Client: What is the target, and where does the binder sit?

Consultant: It is a DUF1934 family protein from Carnobacteriaceae, possibly just one domain. The site is mostly strands, where aromatic and aliphatic side chains are bordered by polar and charged ones, some in loops.

Client: The target's sequence is: MRKVKINFISTIKQENVLKVKKEYIGHLIEKNHCYYLRYKDAEYGKVTVKYDKVTHTITCLWENHHVKRMVFSMEYVTEMLYQLPQSHLLLDVHTMMLNVDIFEDLLKKIVFAYQLKEKDDIFGEYTIQYDIRPC

The starting binder, a nanobody, is: QVQLVQSGGGLVQAGGSLRLSCAASVRLPYLALFGWYRQAPGKQRELVADITSYGSTNYADSGKGRFTISRDNAKNTVYLQMNRLKPEDTAVYYCHAVNLSSEYKDAWGQGTQVTVSS

What holds them together?

Consultant: All structures and binding effects here come from computation, not measurement. Numbering runs sequentially along each chain, with no antibody scheme. The binder's CDR3 sets L100 and Y104 against hydrophobic target residues, including Y82 and L116. CDR1 and CDR2 meet the target's F123, and the framework touches its Q86.

Client: Is the predicted effect of Y54H+E103M on affinity positive, negative, or null?

Consultant: Null, so the start remains the best design so far. In CDR2, H54 keeps the tyrosine's contact with the target's E118 but loses K119. In CDR3, M103 gives up a salt bridge to the target's K22, escapes the like charge of E43 and reaches F8. These gains and losses may cancel.

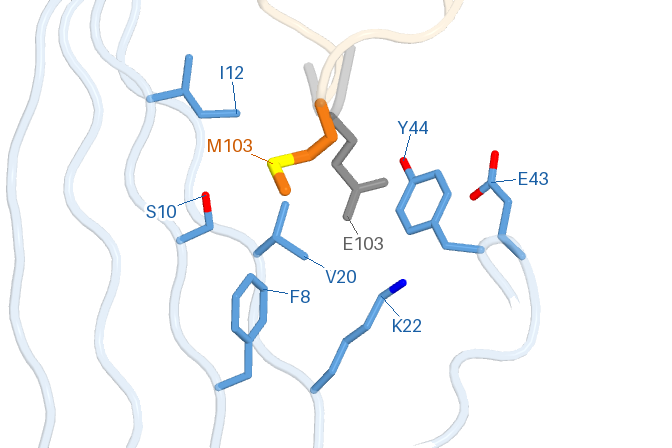
E103M near the target's F8, K22 and E43, with the old side chain gray, the new one orange and target residues blue. Only one of the repeated predictions is pictured each time, with dashes for its possible hydrogen bonds; only those that persist from model to model count as bonds in the text.

Client: Choose one label for Y30F: beneficial, detrimental, or neutral.

Consultant: Neutral, by prediction, and it is not kept. Without its hydroxyl, this CDR1 ring still rests on the target's Q14 and adds E15, suggesting that the hydroxyl contributes little.

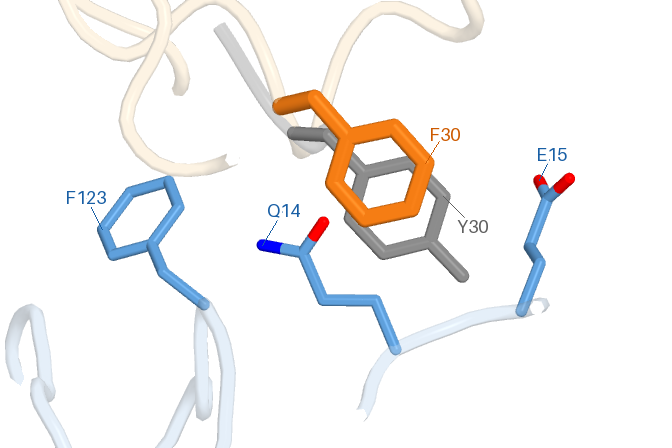
Y30F beside the target's Q14, E15 and F123.

Client: Does the A32S mutant outperform the best design so far at binding?

Consultant: No, it is predicted to underperform badly, and it is dropped. A32 in CDR1 lies against the target's F123, whereas the mutant yields no reliable bound structure. A polar hydroxyl probably suits this greasy spot poorly.

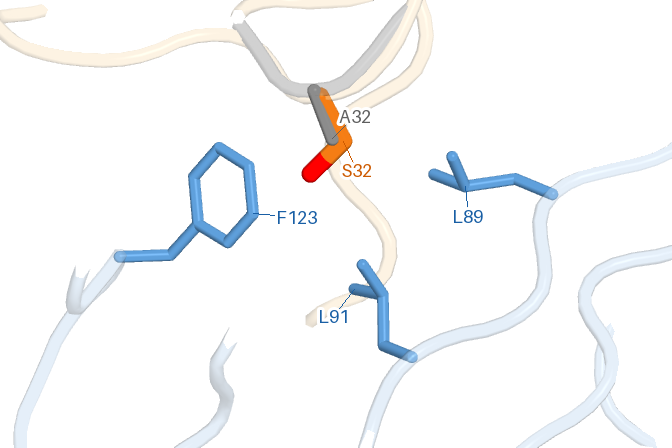
A32S laid onto the earlier design's pose, with the target's L89, L91 and F123.

Client: Should D106E be considered a gain-of-binding mutant?

Consultant: Yes, it gains predicted binding and becomes the best design so far. Either acid at this CDR3 position touches and hydrogen-bonds to the target's H66. Elsewhere, the binder's H96 leaves the target's L84, and E103 loses its bridge to K22. The longer side chain may reach H66 more comfortably, but the contacts do not explain the gain.

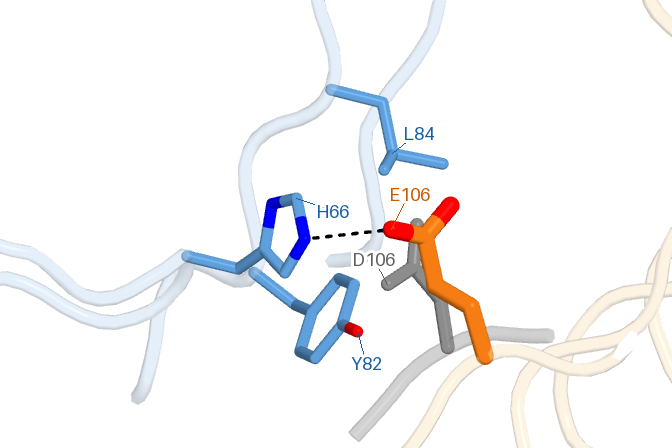
D106E with the target's H66, Y82 and L84.

Client: Does Y30F+A32P+Y104F make this a weaker binder?

Consultant: Not weaker; stronger, in fact, in the model, and all three swaps carry forward. F30 settles on the target's Q14 and E15. P32, nonpolar like alanine and unlike serine, keeps contact with the target's L89 and F123. F104 loses the hydrogen bond to the target's Y114 but stays among H65, Y82, L116 and Y126, and adds M80. Y30F was neutral alone, which points toward the other swaps without singling out either.

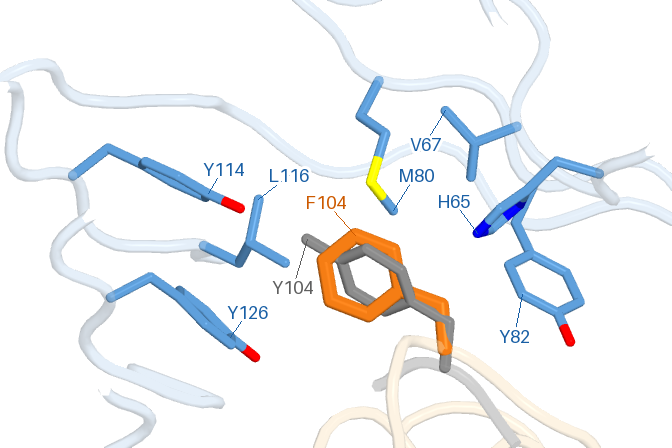
Y104F among the target's H65, M80, Y82, Y114, L116 and Y126.

Client: Is the effect of S53T positive, negative, or null?

Consultant: The computed effect is null, so serine stays. Both residues lean on the target's F123 from CDR2, and the extra methyl finds no new partner.

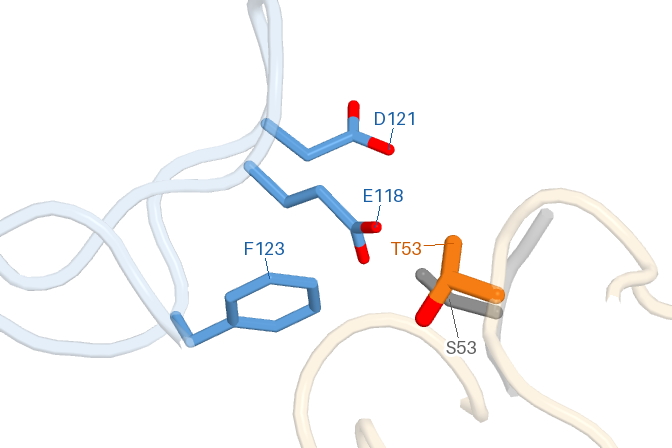
S53T near the target's E118, D121 and F123.

Client: Which label fits D50R+K105R: beneficial, detrimental, or neutral?

Consultant: Strongly detrimental in the prediction, and neither swap is kept. In CDR2, D50 hydrogen-bonds to the target's S87, which the much longer R50 only grazes. In CDR3, K105 forms a salt bridge with the target's E43, while R105 finds no lasting partner despite the same charge. The whole binder shifts, pulling F30 off the target's Q14 and E15, and P32 off L89. Either swap could be responsible.

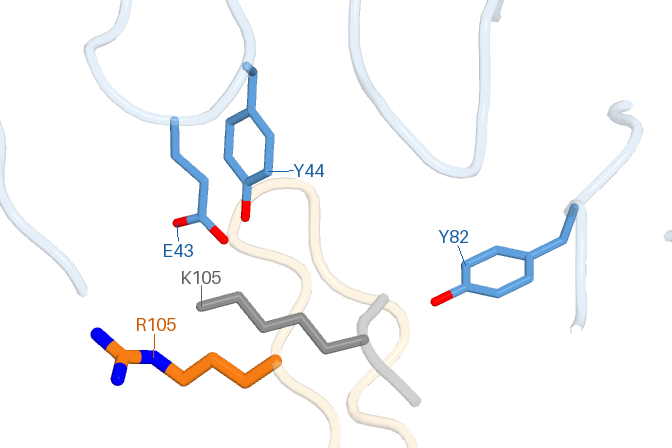
K105R with the target's E43, Y44 and Y82.

Client: Does R27F+S53R+L100K outperform the best design so far?

Consultant: No, its predicted binding is far poorer, with no dependable placement, so it is discarded. R27F removes the charge that pairs CDR1 with the target's E15. S53R puts a long cation where a small residue meets the target's F123, and L100K puts another where leucine lies on L116 and F123. Each is a plausible cause.

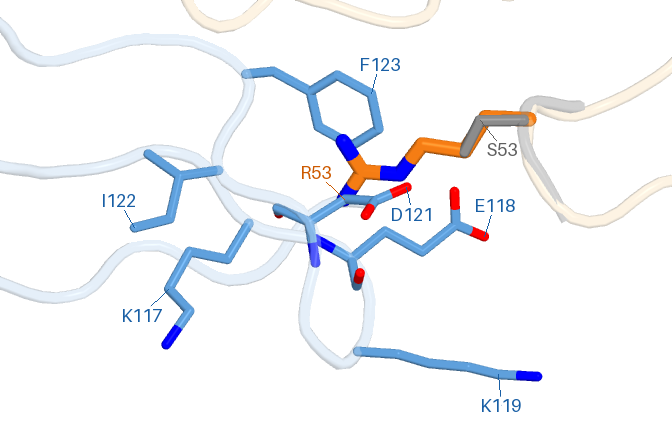
S53R laid onto the earlier design's pose, near the target's E118, D121 and F123.

Client: Does L100F+S101N count as a gain-of-binding mutant?

Consultant: No, it loses predicted binding and is set aside. F100 keeps the leucine's contacts and adds the target's M80, L89 and L91. However, N101 loses the serine's hydrogen bond to the target's Q14, and the binder's F104 comes off M80. The larger ring may crowd its neighbor, or the lost bond may matter. Extra hydrophobic contact does not guarantee an improvement.

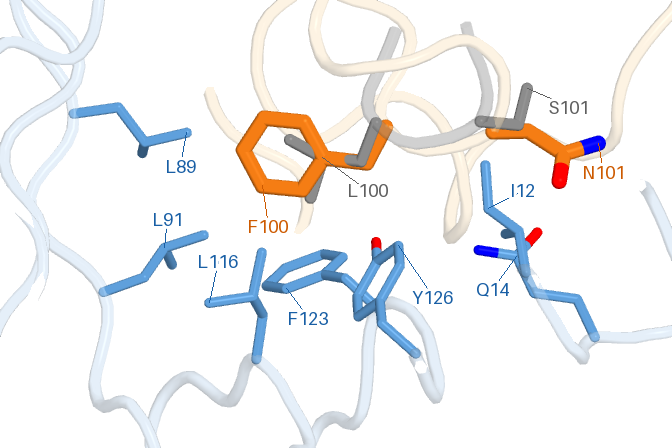
L100F+S101N with the target's Q14, L89, L91, L116 and F123.

Client: Would N58K+V98S+F104L weaken binding?

Consultant: Yes, it is modelled as a much weaker binder, with no trustworthy complex, and is not kept. N58 in CDR2 only brushes the target's Q86 and S87. V98 and F104 in CDR3 both press on the target's Y82, so a polar serine and the loss of a ring could undermine the same patch, though neither swap is isolated.

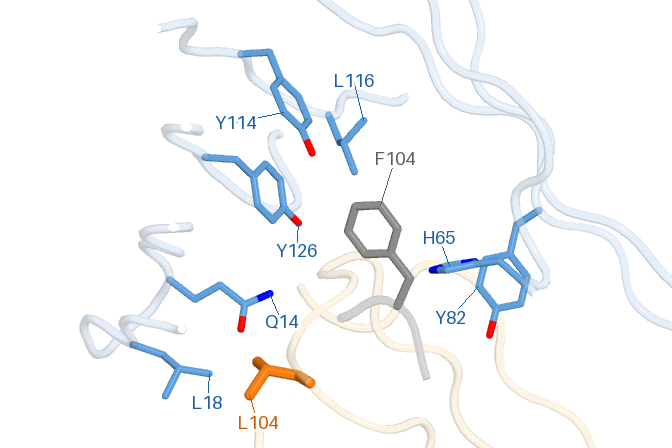
F104L laid onto the earlier design's pose, among the target's H65, Y82, L116 and Y126.

Client: Is L33I+L100I+F104G positive, negative, or null for affinity?

Consultant: Sharply negative, as computed. No convincing pose emerges, and the mutant is dropped. The isoleucines change the branching where L33 in CDR1 meets the target's L89, and where L100 meets L116 and F123. Glycine removes the entire ring nestled between the target's H65, M80, Y82 and Y126. That is the likeliest cause, but the isoleucines may contribute.

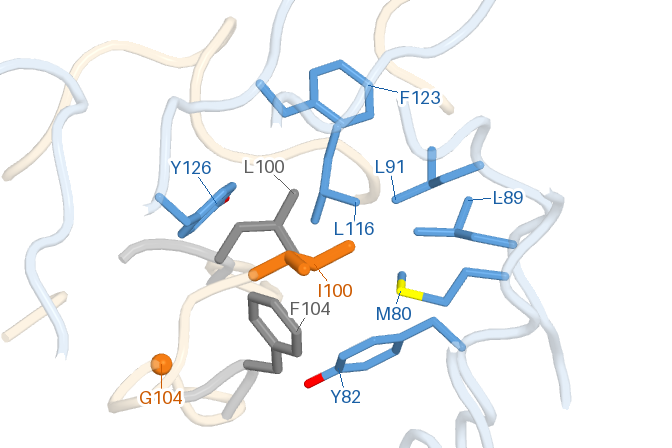
L100I+F104G with the target's M80, Y82, L116, F123 and Y126.

Client: Would you label Y54E beneficial, detrimental, or neutral?

Consultant: Neutral in the model, so tyrosine stays. Y54 hydrogen-bonds to the target's backbone at E118, D120 and D121. Glutamate trades those bonds for a salt bridge with the target's K119, while sitting near the like charge of E118. Together with the histidine mutant, this suggests a tolerant position.

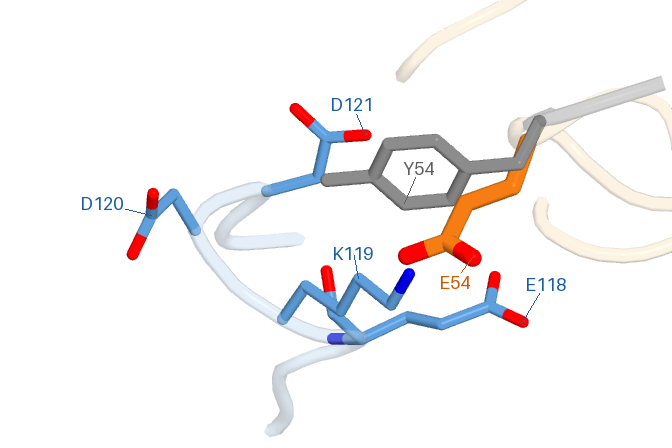
Y54E beside the target's E118, K119, D120 and D121.

Client: Does S102Y+E103R outperform the best design so far?

Consultant: Yes, it is predicted to outperform, and both CDR3 swaps carry forward. S102 has no persistent partner, whereas Y102 covers the target's L18 and V20. E103 pairs with the target's K22 but sits near E43. R103 reverses that, bridging to D41 and E43 while lying near K22. The binder's S101 also lets go of the target's Q14. Since merely removing the charge at 103 brought no gain in the methionine mutant, the new bridges, the new ring or both may be what helps.

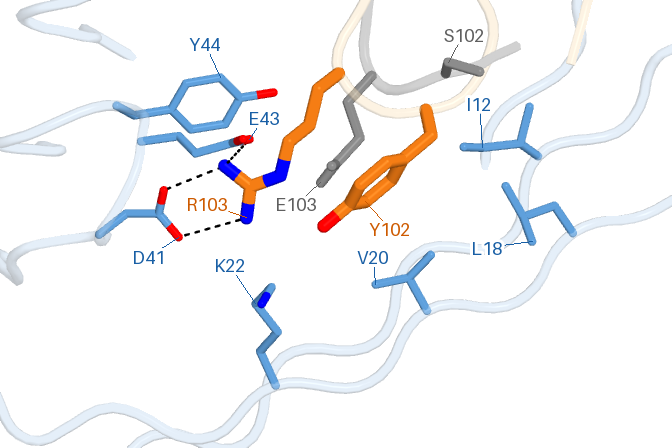
S102Y+E103R with the target's L18, V20, K22, D41 and E43.

Client: Should D50S+V98L+F104Y be considered a gain of binding?

Consultant: No, it loses heavily in predicted binding, has no credible pose and is discarded. D50S shortens the hydrogen-bond partner of the target's S87, and V98L adds bulk against its Y82. F104Y restores a tyrosine that earlier designs accommodated, so suspicion falls more on the other swaps.

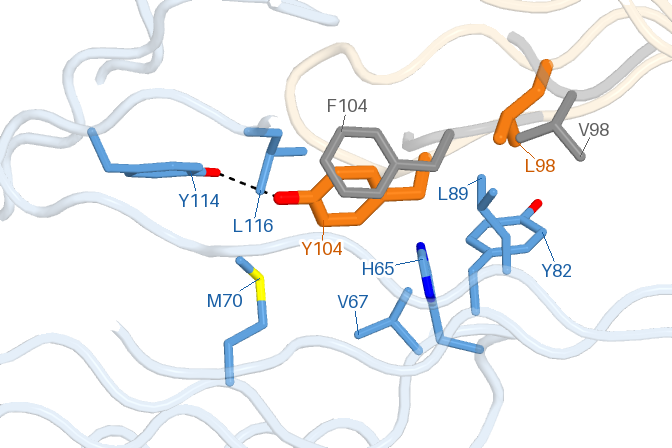
V98L+F104Y with the target's H65, Y82, Y114 and L116.

Client: Does F34L+T52R+Y54S make it a weaker binder?

Consultant: Not weaker; it is predicted to be stronger, and all three swaps are kept. Position 34 in CDR1 has no stable target contact with either residue. In CDR2, T52 only skims the target's E118, while R52 reaches the backbone of H88 with a hydrogen bond. S54 gives up most of the tyrosine's contact with the target's E118 to D121 stretch, again suggesting tolerance there. The new bond is a plausible source of the gain, but is not tested alone.

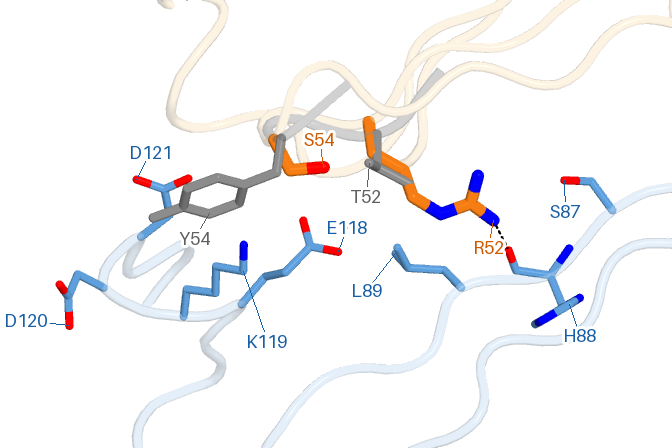
T52R+Y54S with the target's H88, E118, K119 and D121.

Client: Which design comes out best overall?

Consultant: That last mutant, predicted to bind far better than the start, with a confidently modelled interface. It carries Y30F+A32P+F34L+T52R+Y54S+S102Y+E103R+Y104F+D106E.

Its sequence is: QVQLVQSGGGLVQAGGSLRLSCAASVRLPFLPLLGWYRQAPGKQRELVADIRSSGSTNYADSGKGRFTISRDNAKNTVYLQMNRLKPEDTAVYYCHAVNLSYRFKEAWGQGTQVTVSS

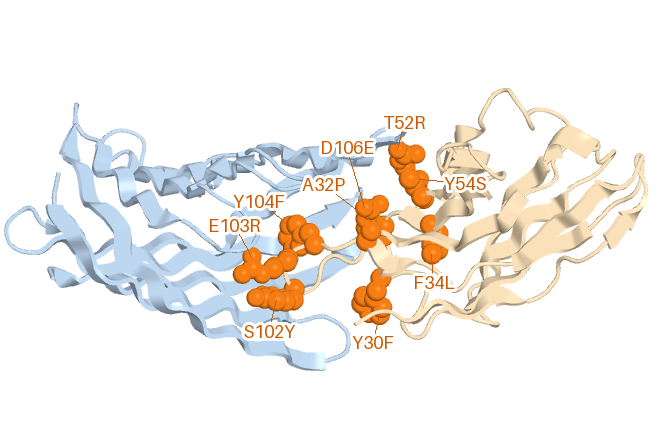
The final complex, with the target pale blue, the binder pale orange and side chains that differ from the start as orange spheres.

Client: So what does this target want from a binder?

Consultant: The predictions favor a closely fitted hydrophobic center. That means an aromatic ring at binder position 104 among the target's H65, M80, Y82, L116 and Y126, valine at 98 against Y82, and leucine at 100 on F123. Beside the same F123, they favor a compact nonpolar residue at 32 and a small one at 53.

Around that center, they favor matched polar partners: the binder's R27 with the target's E15, D50 with S87, R52 with the H88 backbone, R103 with D41 and E43, K105 with E43, and E106 with H66. The binder's Y102 adds cover over the target's V20, while position 54 accepts varied side chains.

They disfavor serine at 32 and, less certainly because those swaps come in groups, removing the ring at 104, replacing D50, V98 or L100, or putting a long charged side chain against the target's F123.